Biochemist: The target is a UPF0033 domain-containing protein from Eubacteriales, with this sequence: MEVKDLDCLYEPCPIPLVRASQELKKMKTGDIVVLHSDQSCIGVMAEEWAKQNNYEIKVIEVDNGEWEVYIQK

Our starting design is a 91-residue minibinder: GPPAGLAEELYAGFSEEAKEAIARAFESDPELKAILDKIKNAPEDITEADRERMEELNMKVMGDNPAMVAVGLLRAAVHSKDYEGFVRAIN

The predicted pose of the binder on its target:
């Protein structure tokens, strides 16, 4: 199992999800992308995006105004 | 801000089916189409108002995956100011 960490601070939505999509394409089933974002829109957009792409997802607020989004291929 | 070539790199990673869906998103939303045309034909005319419009579009297209990607590509191109790389990619 490989985990790829993407630093997406200050990147407006939906850029972090586009970046995650590209990384997941290069990865194997079961591998995980972790996004770190400070954009409040990211959780809702990521959940809808993961549903459409059939990815498993978990959104965690790790500090006030910061989120980690775990996406498994 | 995002590095030069970000929009081109993002676009290149999509399947042809996904690229067709993204192209349809650009054609179906006049506001997206207008910004796309400006990047292709007159990028020097991109303004702060255009950036603000893209932020509004981001909220408008939430839940529409091809449109969300289209907005992301436009924002990456404008933010990096690498318009030539973007135009190269989508041709």
């Amino acid at each position: 199992m490989e985990v790829k960490d993407l630093d997406c601070l200050y990147e407006p939505c939906p850029i972090p999800l586009v970046r995650a999509s590209q990384e997941l394409k290069k990865m194997k089933t079961g591998d995980i992308v972790v996004l770190h974002s400070d954009q409040s829109c990211i959780g809702v957009m990521a959940e809808e995006w993961a549903k459409q792409n059939n990815y498993e997802i978990k959104v965690i607020e790790v500090d006030n105004g910061e989120w980690e989004v775990y996406i498994q291929k | 801000g995002p590095p030069a070539g970000l929009a081109e790199e993002l676009y290149a990673g999509f399947s042809e089916e996904a690229k067709e869906a993204i192209a349809r998103a650009f054609e179906s939303d006049p506001e997206l189409k207008a910004i796309l045309d400006k990047i292709k034909n007159a990028p020097e005319d991109i303004t702060e108002a255009d950036r603000e419009r893209m932020e509004e579009l981001n909220m408008k297209v939430m839940g529409d995956n091809p449109a969300m990607v289209a907005v992301g590509l436009l924002r990456a191109a404008v933010h990096s100011k690498d318009y030539e790389g973007f135009v190269r990619a989508i041709n």

What is the site like?

Structural biologist: It spans a target loop carrying Y10, P12, C13 and P14, and helical stretches from I15 to K25 and C41 to N53. All the structures and outcomes I describe are computed predictions, not measurements. Each variant is compared with the parent sequence, meaning the best design so far.

Biochemist: Tell me what F14→T + D64→S + M68→E in the binder does to predicted affinity.

Structural biologist: Lowers it. Binder positions 14 and 64 lie in loops, and 68 in helix 5. Two hydrophobic side chains become polar or charged, but neither design can be placed reliably on the target, so contacts cannot explain the drop.

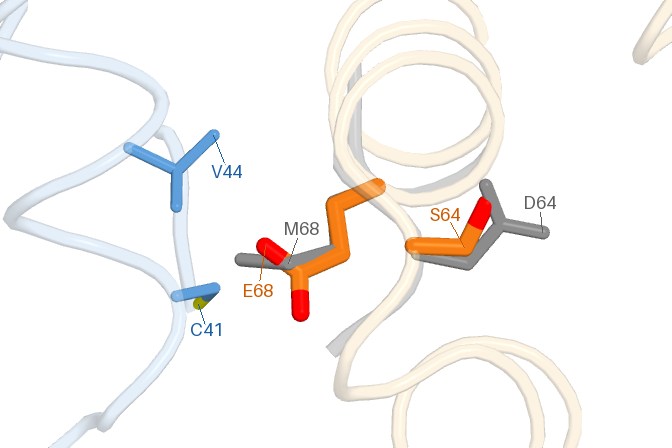
M68→E and D64→S near target C41 and V44, with the old binder laid onto the new pose; old side chains are gray, new ones orange and target residues blue. Only one of the repeated predictions is pictured each time, with dashes for its possible hydrogen bonds; the description keeps to bonds found in a majority of the models.

Biochemist: Might the G63→H + A76→I variant be expected to bind more poorly?

Structural biologist: Yes, poorer binding is expected. Both swaps add bulk, in a loop and in helix 5 respectively. There is still no dependable pose to interpret, and the starting design remains the parent sequence.

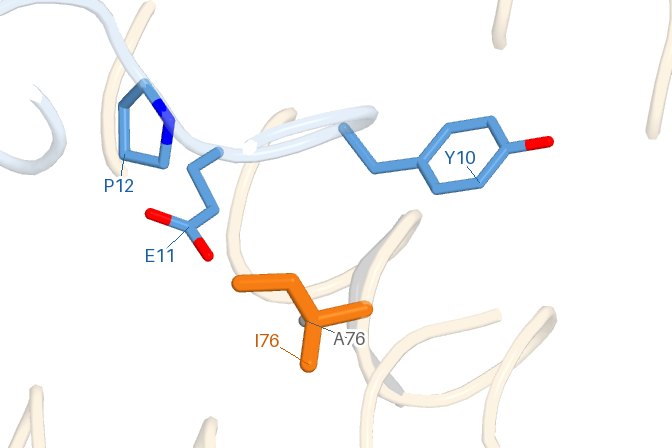
A76→I near target Y10, E11 and P12, with the old binder laid onto the new pose.

Biochemist: Describe the change in predicted affinity from V71→L + R75→Y.

Structural biologist: Predicted affinity rises sharply, and a well-defined pose appears. On helix 5, L71 rests against target P14, while Y75 covers target P12, C13, P14 and I15. A longer aliphatic chain and an aromatic ring plausibly suit this nonpolar, proline-rich patch, though I cannot separate their effects. Both are carried forward.

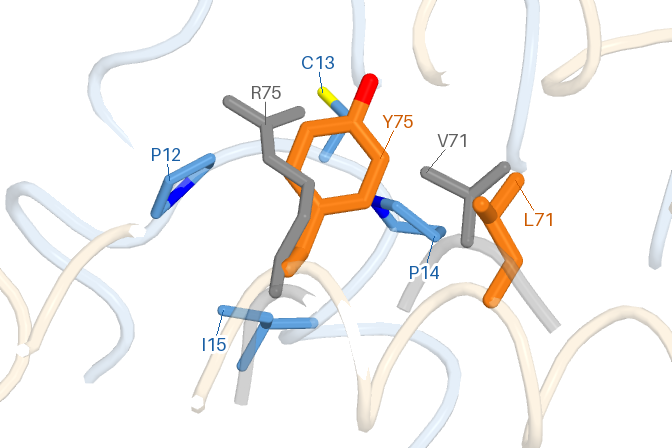
R75→Y and V71→L beside target P12, C13, P14 and I15.

Biochemist: What does M62→F + N65→D + M68→L do to modelled affinity?

Structural biologist: Lowers it greatly, and the pose becomes uncertain. In the parent sequence, M62 on helix 4 meets target L17, M45, E48 and W49. On helix 5, N65 hydrogen-bonds to target W49 and N53, and M68 contacts target L17, V18 and W49. Reshaping so much around one tryptophan may spoil the fit.

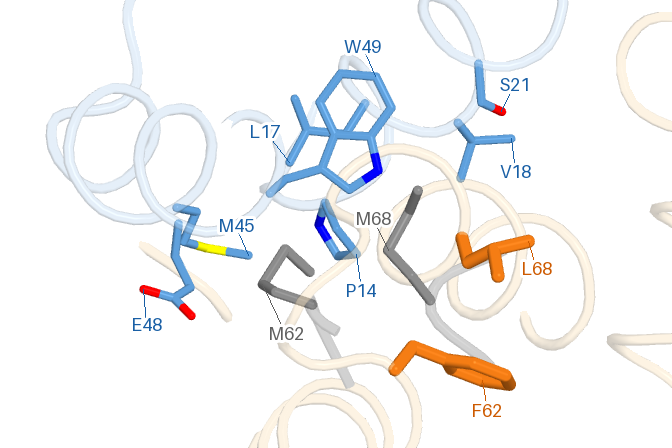
M62→F and M68→L, overlaid on the earlier pose, near target L17, V18, M45 and W49.

Biochemist: Might M62→V alone be expected to weaken binding?

Structural biologist: Yes, much weaker binding is expected. Valine keeps target E48 and W49 but loses L17 and M45. Binder M59 also leaves target E48, and binder M68 leaves target V18. With these neighbors, the shorter, branched side chain seems to loosen the packing.

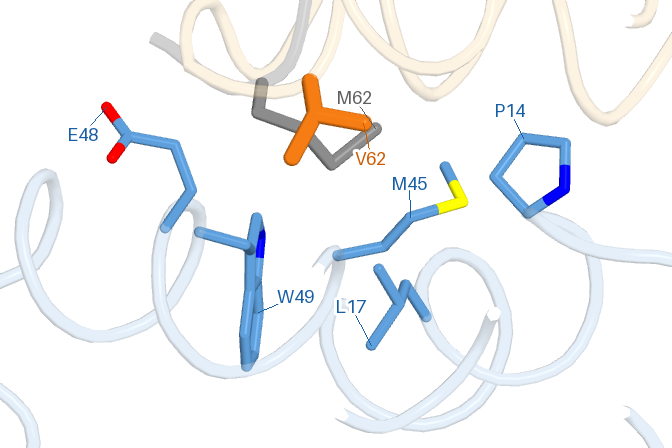
M62→V beside target L17, M45, E48 and W49.

Biochemist: How does predicted affinity change with M62→Q + L71→F?

Structural biologist: It falls steeply, leaving no reliable pose. Glutamine brings a polar amide where methionine meets target L17, M45 and W49, and phenylalanine puts a rigid ring where leucine meets target P14. Either could be responsible.

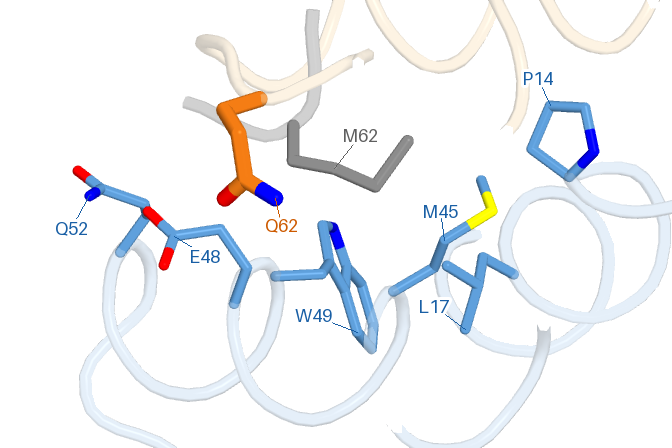
M62→Q, overlaid on the earlier pose, near target L17, M45, E48 and W49.

Biochemist: Tell me what A18→E does to computed affinity.

Structural biologist: Raises it substantially. Alanine on helix 2 makes no lasting target contact, whereas glutamate lies against target K25 and forms a salt bridge with it. Binder V69 also gains contact with target V18. The charge pair probably anchors this edge of the interface, and E18 joins the parent sequence.

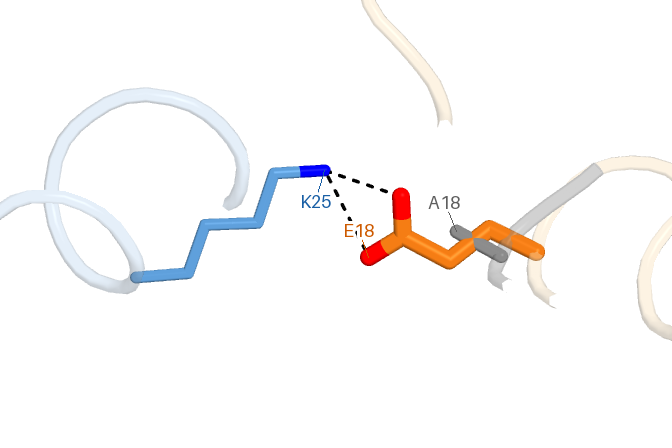
A18→E beside target K25.

Biochemist: Might M62→V + V69→F + Y75→R be expected to bind more poorly?

Structural biologist: No; it is predicted to bind better, and all three swaps are kept. V62 contacts target M45, E48 and W49, giving up L17. F69 on helix 5 keeps target V18 and adds S21. R75 retains target P12 and I15, loses P14 and hydrogen-bonds to the C13 backbone. Binder N58 gains target C13, while binder M59 loses target E48. Since valine alone was unfavorable earlier, the larger ring or new hydrogen bond may compensate, or E18 may change what position 62 tolerates.

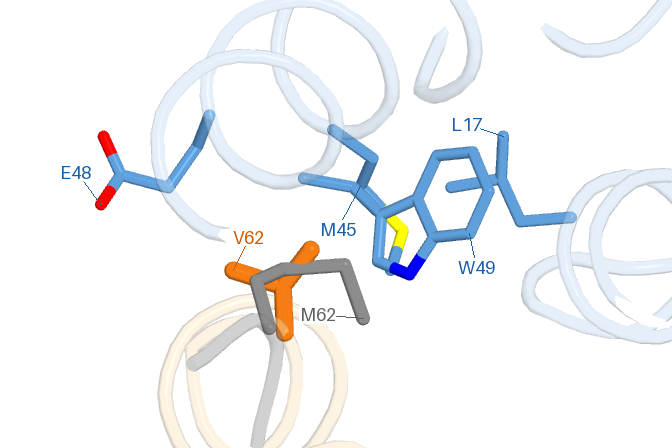
M62→V among target L17, M45, E48 and W49.

Biochemist: Describe the change in predicted affinity from L10→H + E18→L.

Structural biologist: It falls sharply, and the binder sits differently. L10 on helix 1 contacts target R19 and hydrogen-bonds through its backbone to target Q22; histidine instead meets target E11, P12 and I15. Leucine at binder position 18 cannot form the salt bridge to target K25 and settles against target V18. Losing both attachments may let the binder shift.

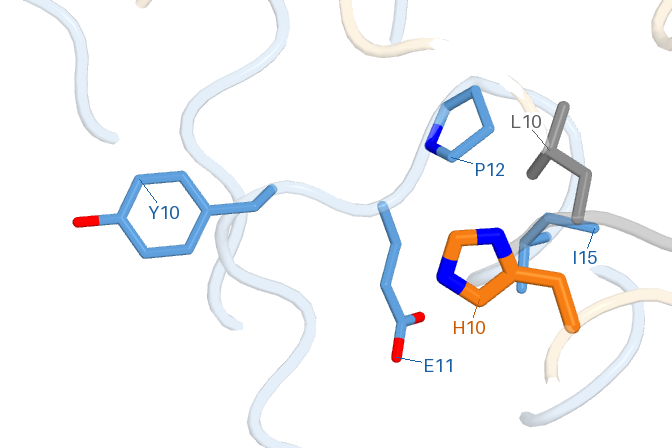
L10→H near target E11, P12 and I15, with the old binder laid onto the new pose.

Biochemist: What does E18→L + A76→G do to predicted affinity?

Structural biologist: Lowers it greatly, with no trustworthy pose. The charge partner for target K25 is again removed. Binder A76 only grazes target I15, but glycine could destabilize helix 5, so I cannot blame the salt bridge alone.

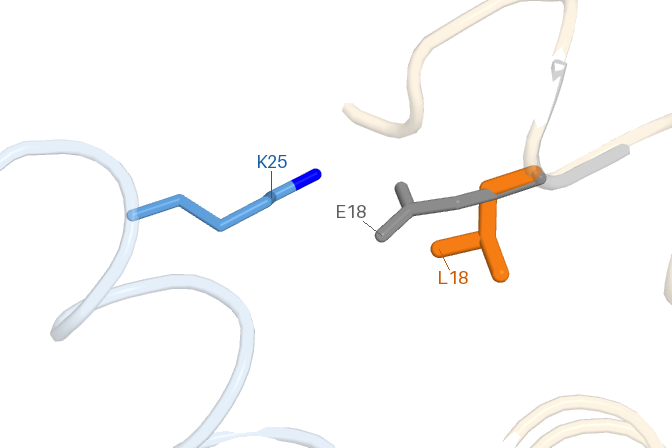
E18→L, overlaid on the earlier pose, near target K25.

Biochemist: Might the H79→V variant be expected to bind more poorly?

Structural biologist: No; predicted binding is similar. On helix 5, valine keeps histidine's contact with target P12 but loses its hydrogen bond to the target Y10 backbone. Binder P2, M59 and M68 pick up target Y10, E48 and M45, respectively. The bond appears dispensable or offset, and the parent sequence stays unchanged.

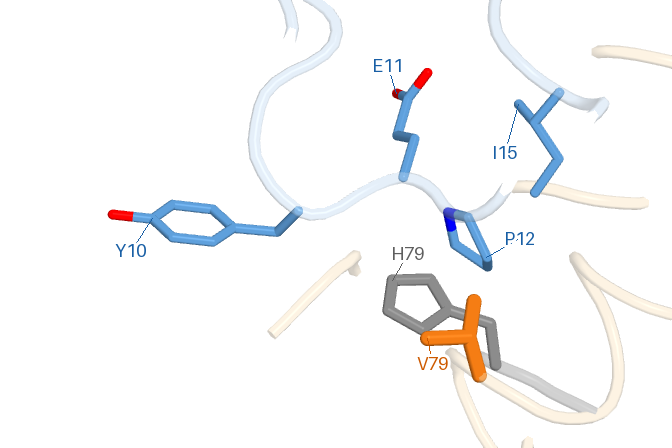
H79→V beside target Y10 and P12.

Biochemist: How does predicted affinity respond to E18→D + V62→N + M68→W?

Structural biologist: It drops a long way. The shorter D18 keeps the salt bridge to target K25 without packing against it. Polar N62 abandons target M45, E48 and W49 and just brushes Q52. W68 keeps methionine's partners, target P14, L17, V18 and W49, but binder N65 loses its hydrogen bonds. Despite added contacts from binder L10 and N58, disruption around target W49 may dominate.

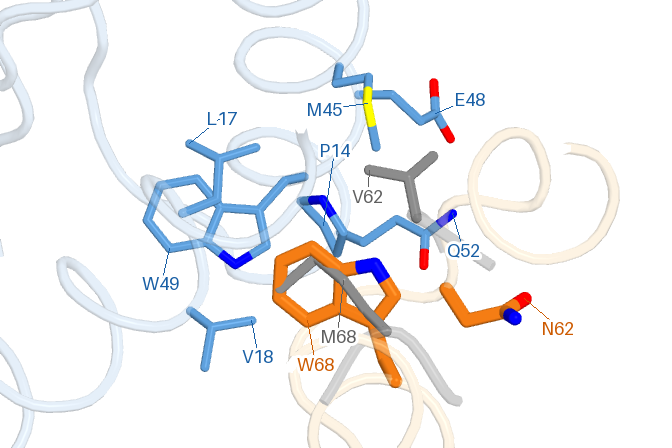
M68→W and V62→N near target L17, M45, W49 and Q52.

Biochemist: Tell me what L71→K does to modelled affinity.

Structural biologist: Lowers it. Leucine sits against target P14, which lysine hardly reaches. Helix 4 also changes partners: binder N58 trades target M45 for P14, and binder M59 trades target V44 and M45 for C41. A charged side chain seems a poor match for the nonpolar proline ring.

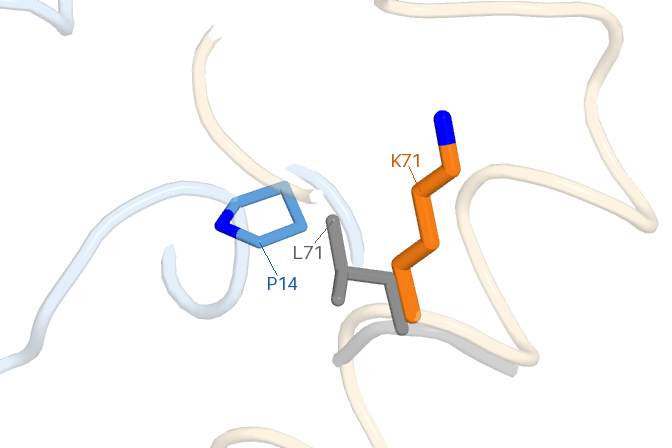
L71→K beside target P14.

Biochemist: Might E8→A + K33→R + N65→D be expected to weaken binding?

Structural biologist: No; similar binding is expected, and the swaps are not kept. Binder positions 8 and 33, in helices 1 and 3, have no persistent target contact before or after. D65 still hydrogen-bonds to target W49 but loses N53, and binder M68 loses target V18. Aspartate's resemblance to asparagine probably preserves enough of the fit.

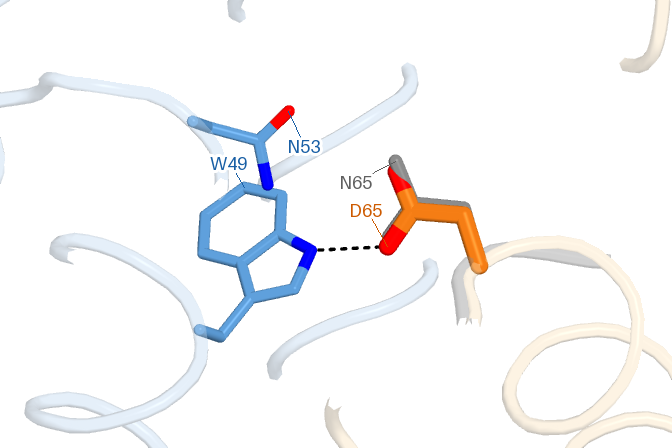
N65→D beside target W49 and N53.

Biochemist: Describe the change in predicted affinity from N65→M + M68→F + H79→L.

Structural biologist: Predicted affinity falls. M65 leans on target W49 without the hydrogen bonds to W49 and N53. L79 keeps target P12 but loses the bond to target Y10, and F68 adds target M45. Extra hydrophobic contact apparently fails to replace the polar interactions.

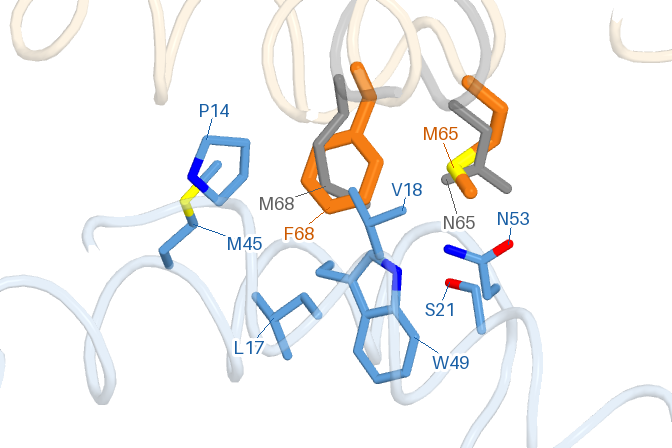
M68→F and N65→M near target L17, M45, W49 and N53.

Biochemist: What does F14→L + M68→F do to computed affinity?

Structural biologist: Lowers it markedly. The binder's loop residue F14 lies against target V18 and Q22, whereas leucine only skims target Q22 and K25. F68 again adds target M45, but binder E18 loses its packing against target K25, and binder N65 its bond to target W49. A smaller loop anchor, a bulkier position 68 or both could be the cause.

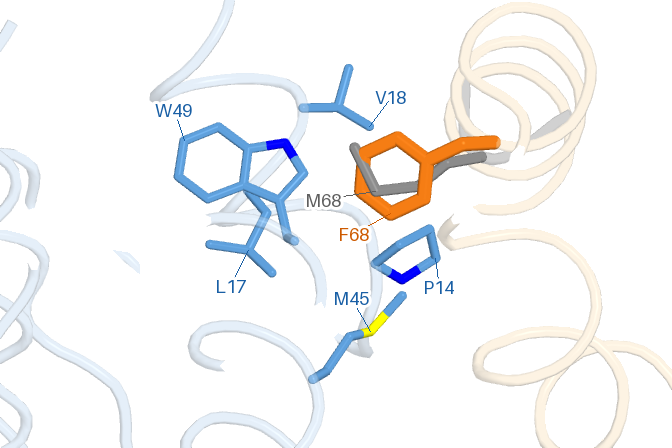
M68→F among target P14, L17, V18, M45 and W49.

Biochemist: Might L6→M + N65→Y + M68→W be expected to bind more poorly?

Structural biologist: Yes, far poorer binding is expected. Position 6 on helix 1 stays marginal. Y65 keeps the hydrogen bonds to target W49 and N53 and adds packing, while W68 exchanges target V18 for M45. Binder F69 loses target S21, and binder R75 loses target P12. The large rings may unsettle helix 5, though the contacts hardly explain so big a drop.

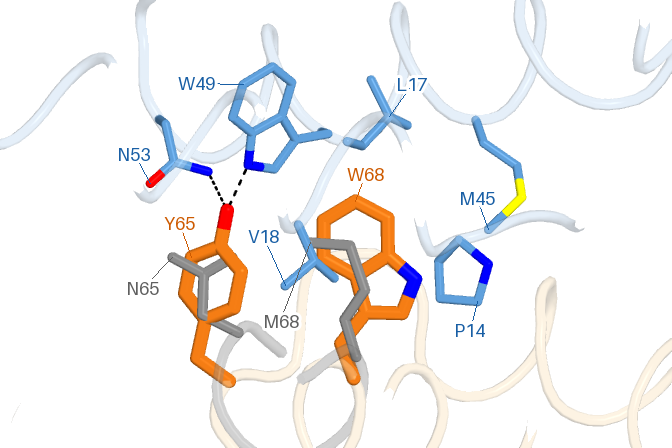
M68→W and N65→Y near target V18, M45, W49 and N53.

Biochemist: How does predicted affinity change with G13→Y + F14→T + N58→M?

Structural biologist: It falls steeply, and the binder's placement becomes unclear. In the parent sequence, G13 on helix 1 makes a backbone hydrogen bond to target K25, F14 covers target V18 and Q22, and N58 on helix 4 meets target C13 and M45. Replacing glycine could distort the turn, and threonine lacks the ring, but no swap is isolated.

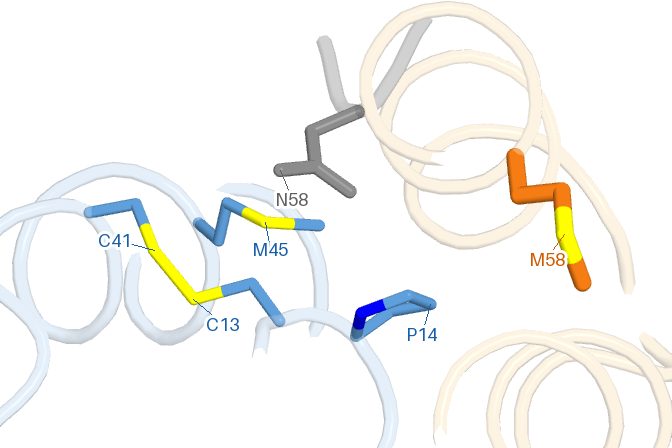
N58→M, overlaid on the earlier pose, near target C13, P14, C41 and M45.

Biochemist: Tell me what P3→S + R75→Q + H79→E does to predicted affinity.

Structural biologist: Leaves it about unchanged, so the parent sequence stands. Loop position 3 has no stable target contact either way. Q75 reproduces arginine's contacts with target P12 and I15 and its bond to the C13 backbone, suggesting that positive charge is unnecessary. E79 keeps target P12 without the bond to target Y10.

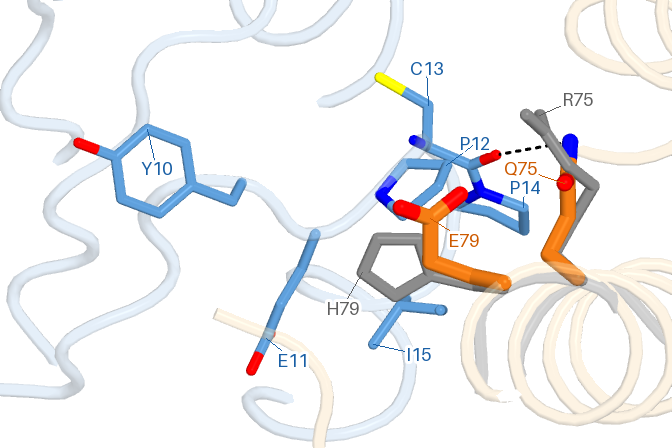
R75→Q and H79→E beside target Y10, P12, C13 and I15.

Biochemist: Which design ranks best overall?

Structural biologist: The one carrying A18→E + M62→V + V69→F + V71→L, with position 75 back at arginine. It has a confidently modelled interface and is predicted to bind far better than the start.

Its sequence is: GPPAGLAEELYAGFSEEEKEAIARAFESDPELKAILDKIKNAPEDITEADRERMEELNMKVVGDNPAMFALGLLRAAVHSKDYEGFVRAIN

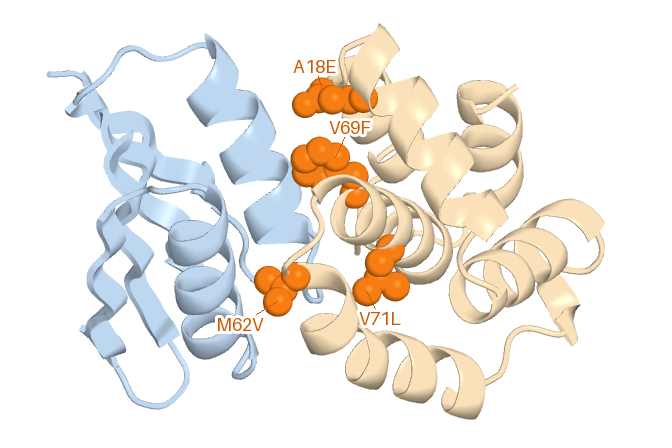
The final complex, with the target pale blue, the binder pale orange and side chains that differ from the start as orange spheres.

Biochemist: So what does this target want from a binder?

Structural biologist: The predictions favor a hydrophobic center with polar anchors around it. On helix 5, that means leucine at 71 against target P14, flexible methionine at 68 among target P14, L17, V18 and W49, and phenylalanine at 69 over target V18 and S21. Helix 4 covers target M45 with N58, M59 and a nonpolar residue at 62, where the choice of methionine or valine depends on the surrounding sequence.

At the edges, they favor glutamate at 18 for target K25, an aromatic ring at 14 for target V18 and Q22, and a compact hydrogen-bonding residue at 65 for target W49. Binder L10 and G13 add backbone hydrogen bonds. Arginine or glutamine at 75 can reach the target C13 backbone, and position 79 is tolerant.

They disfavor lysine at 71. Variants that remove the acid at 18, shrink F14, make 62 polar or put a large ring at 68 also fare worse, though those warnings all rest on combined swaps.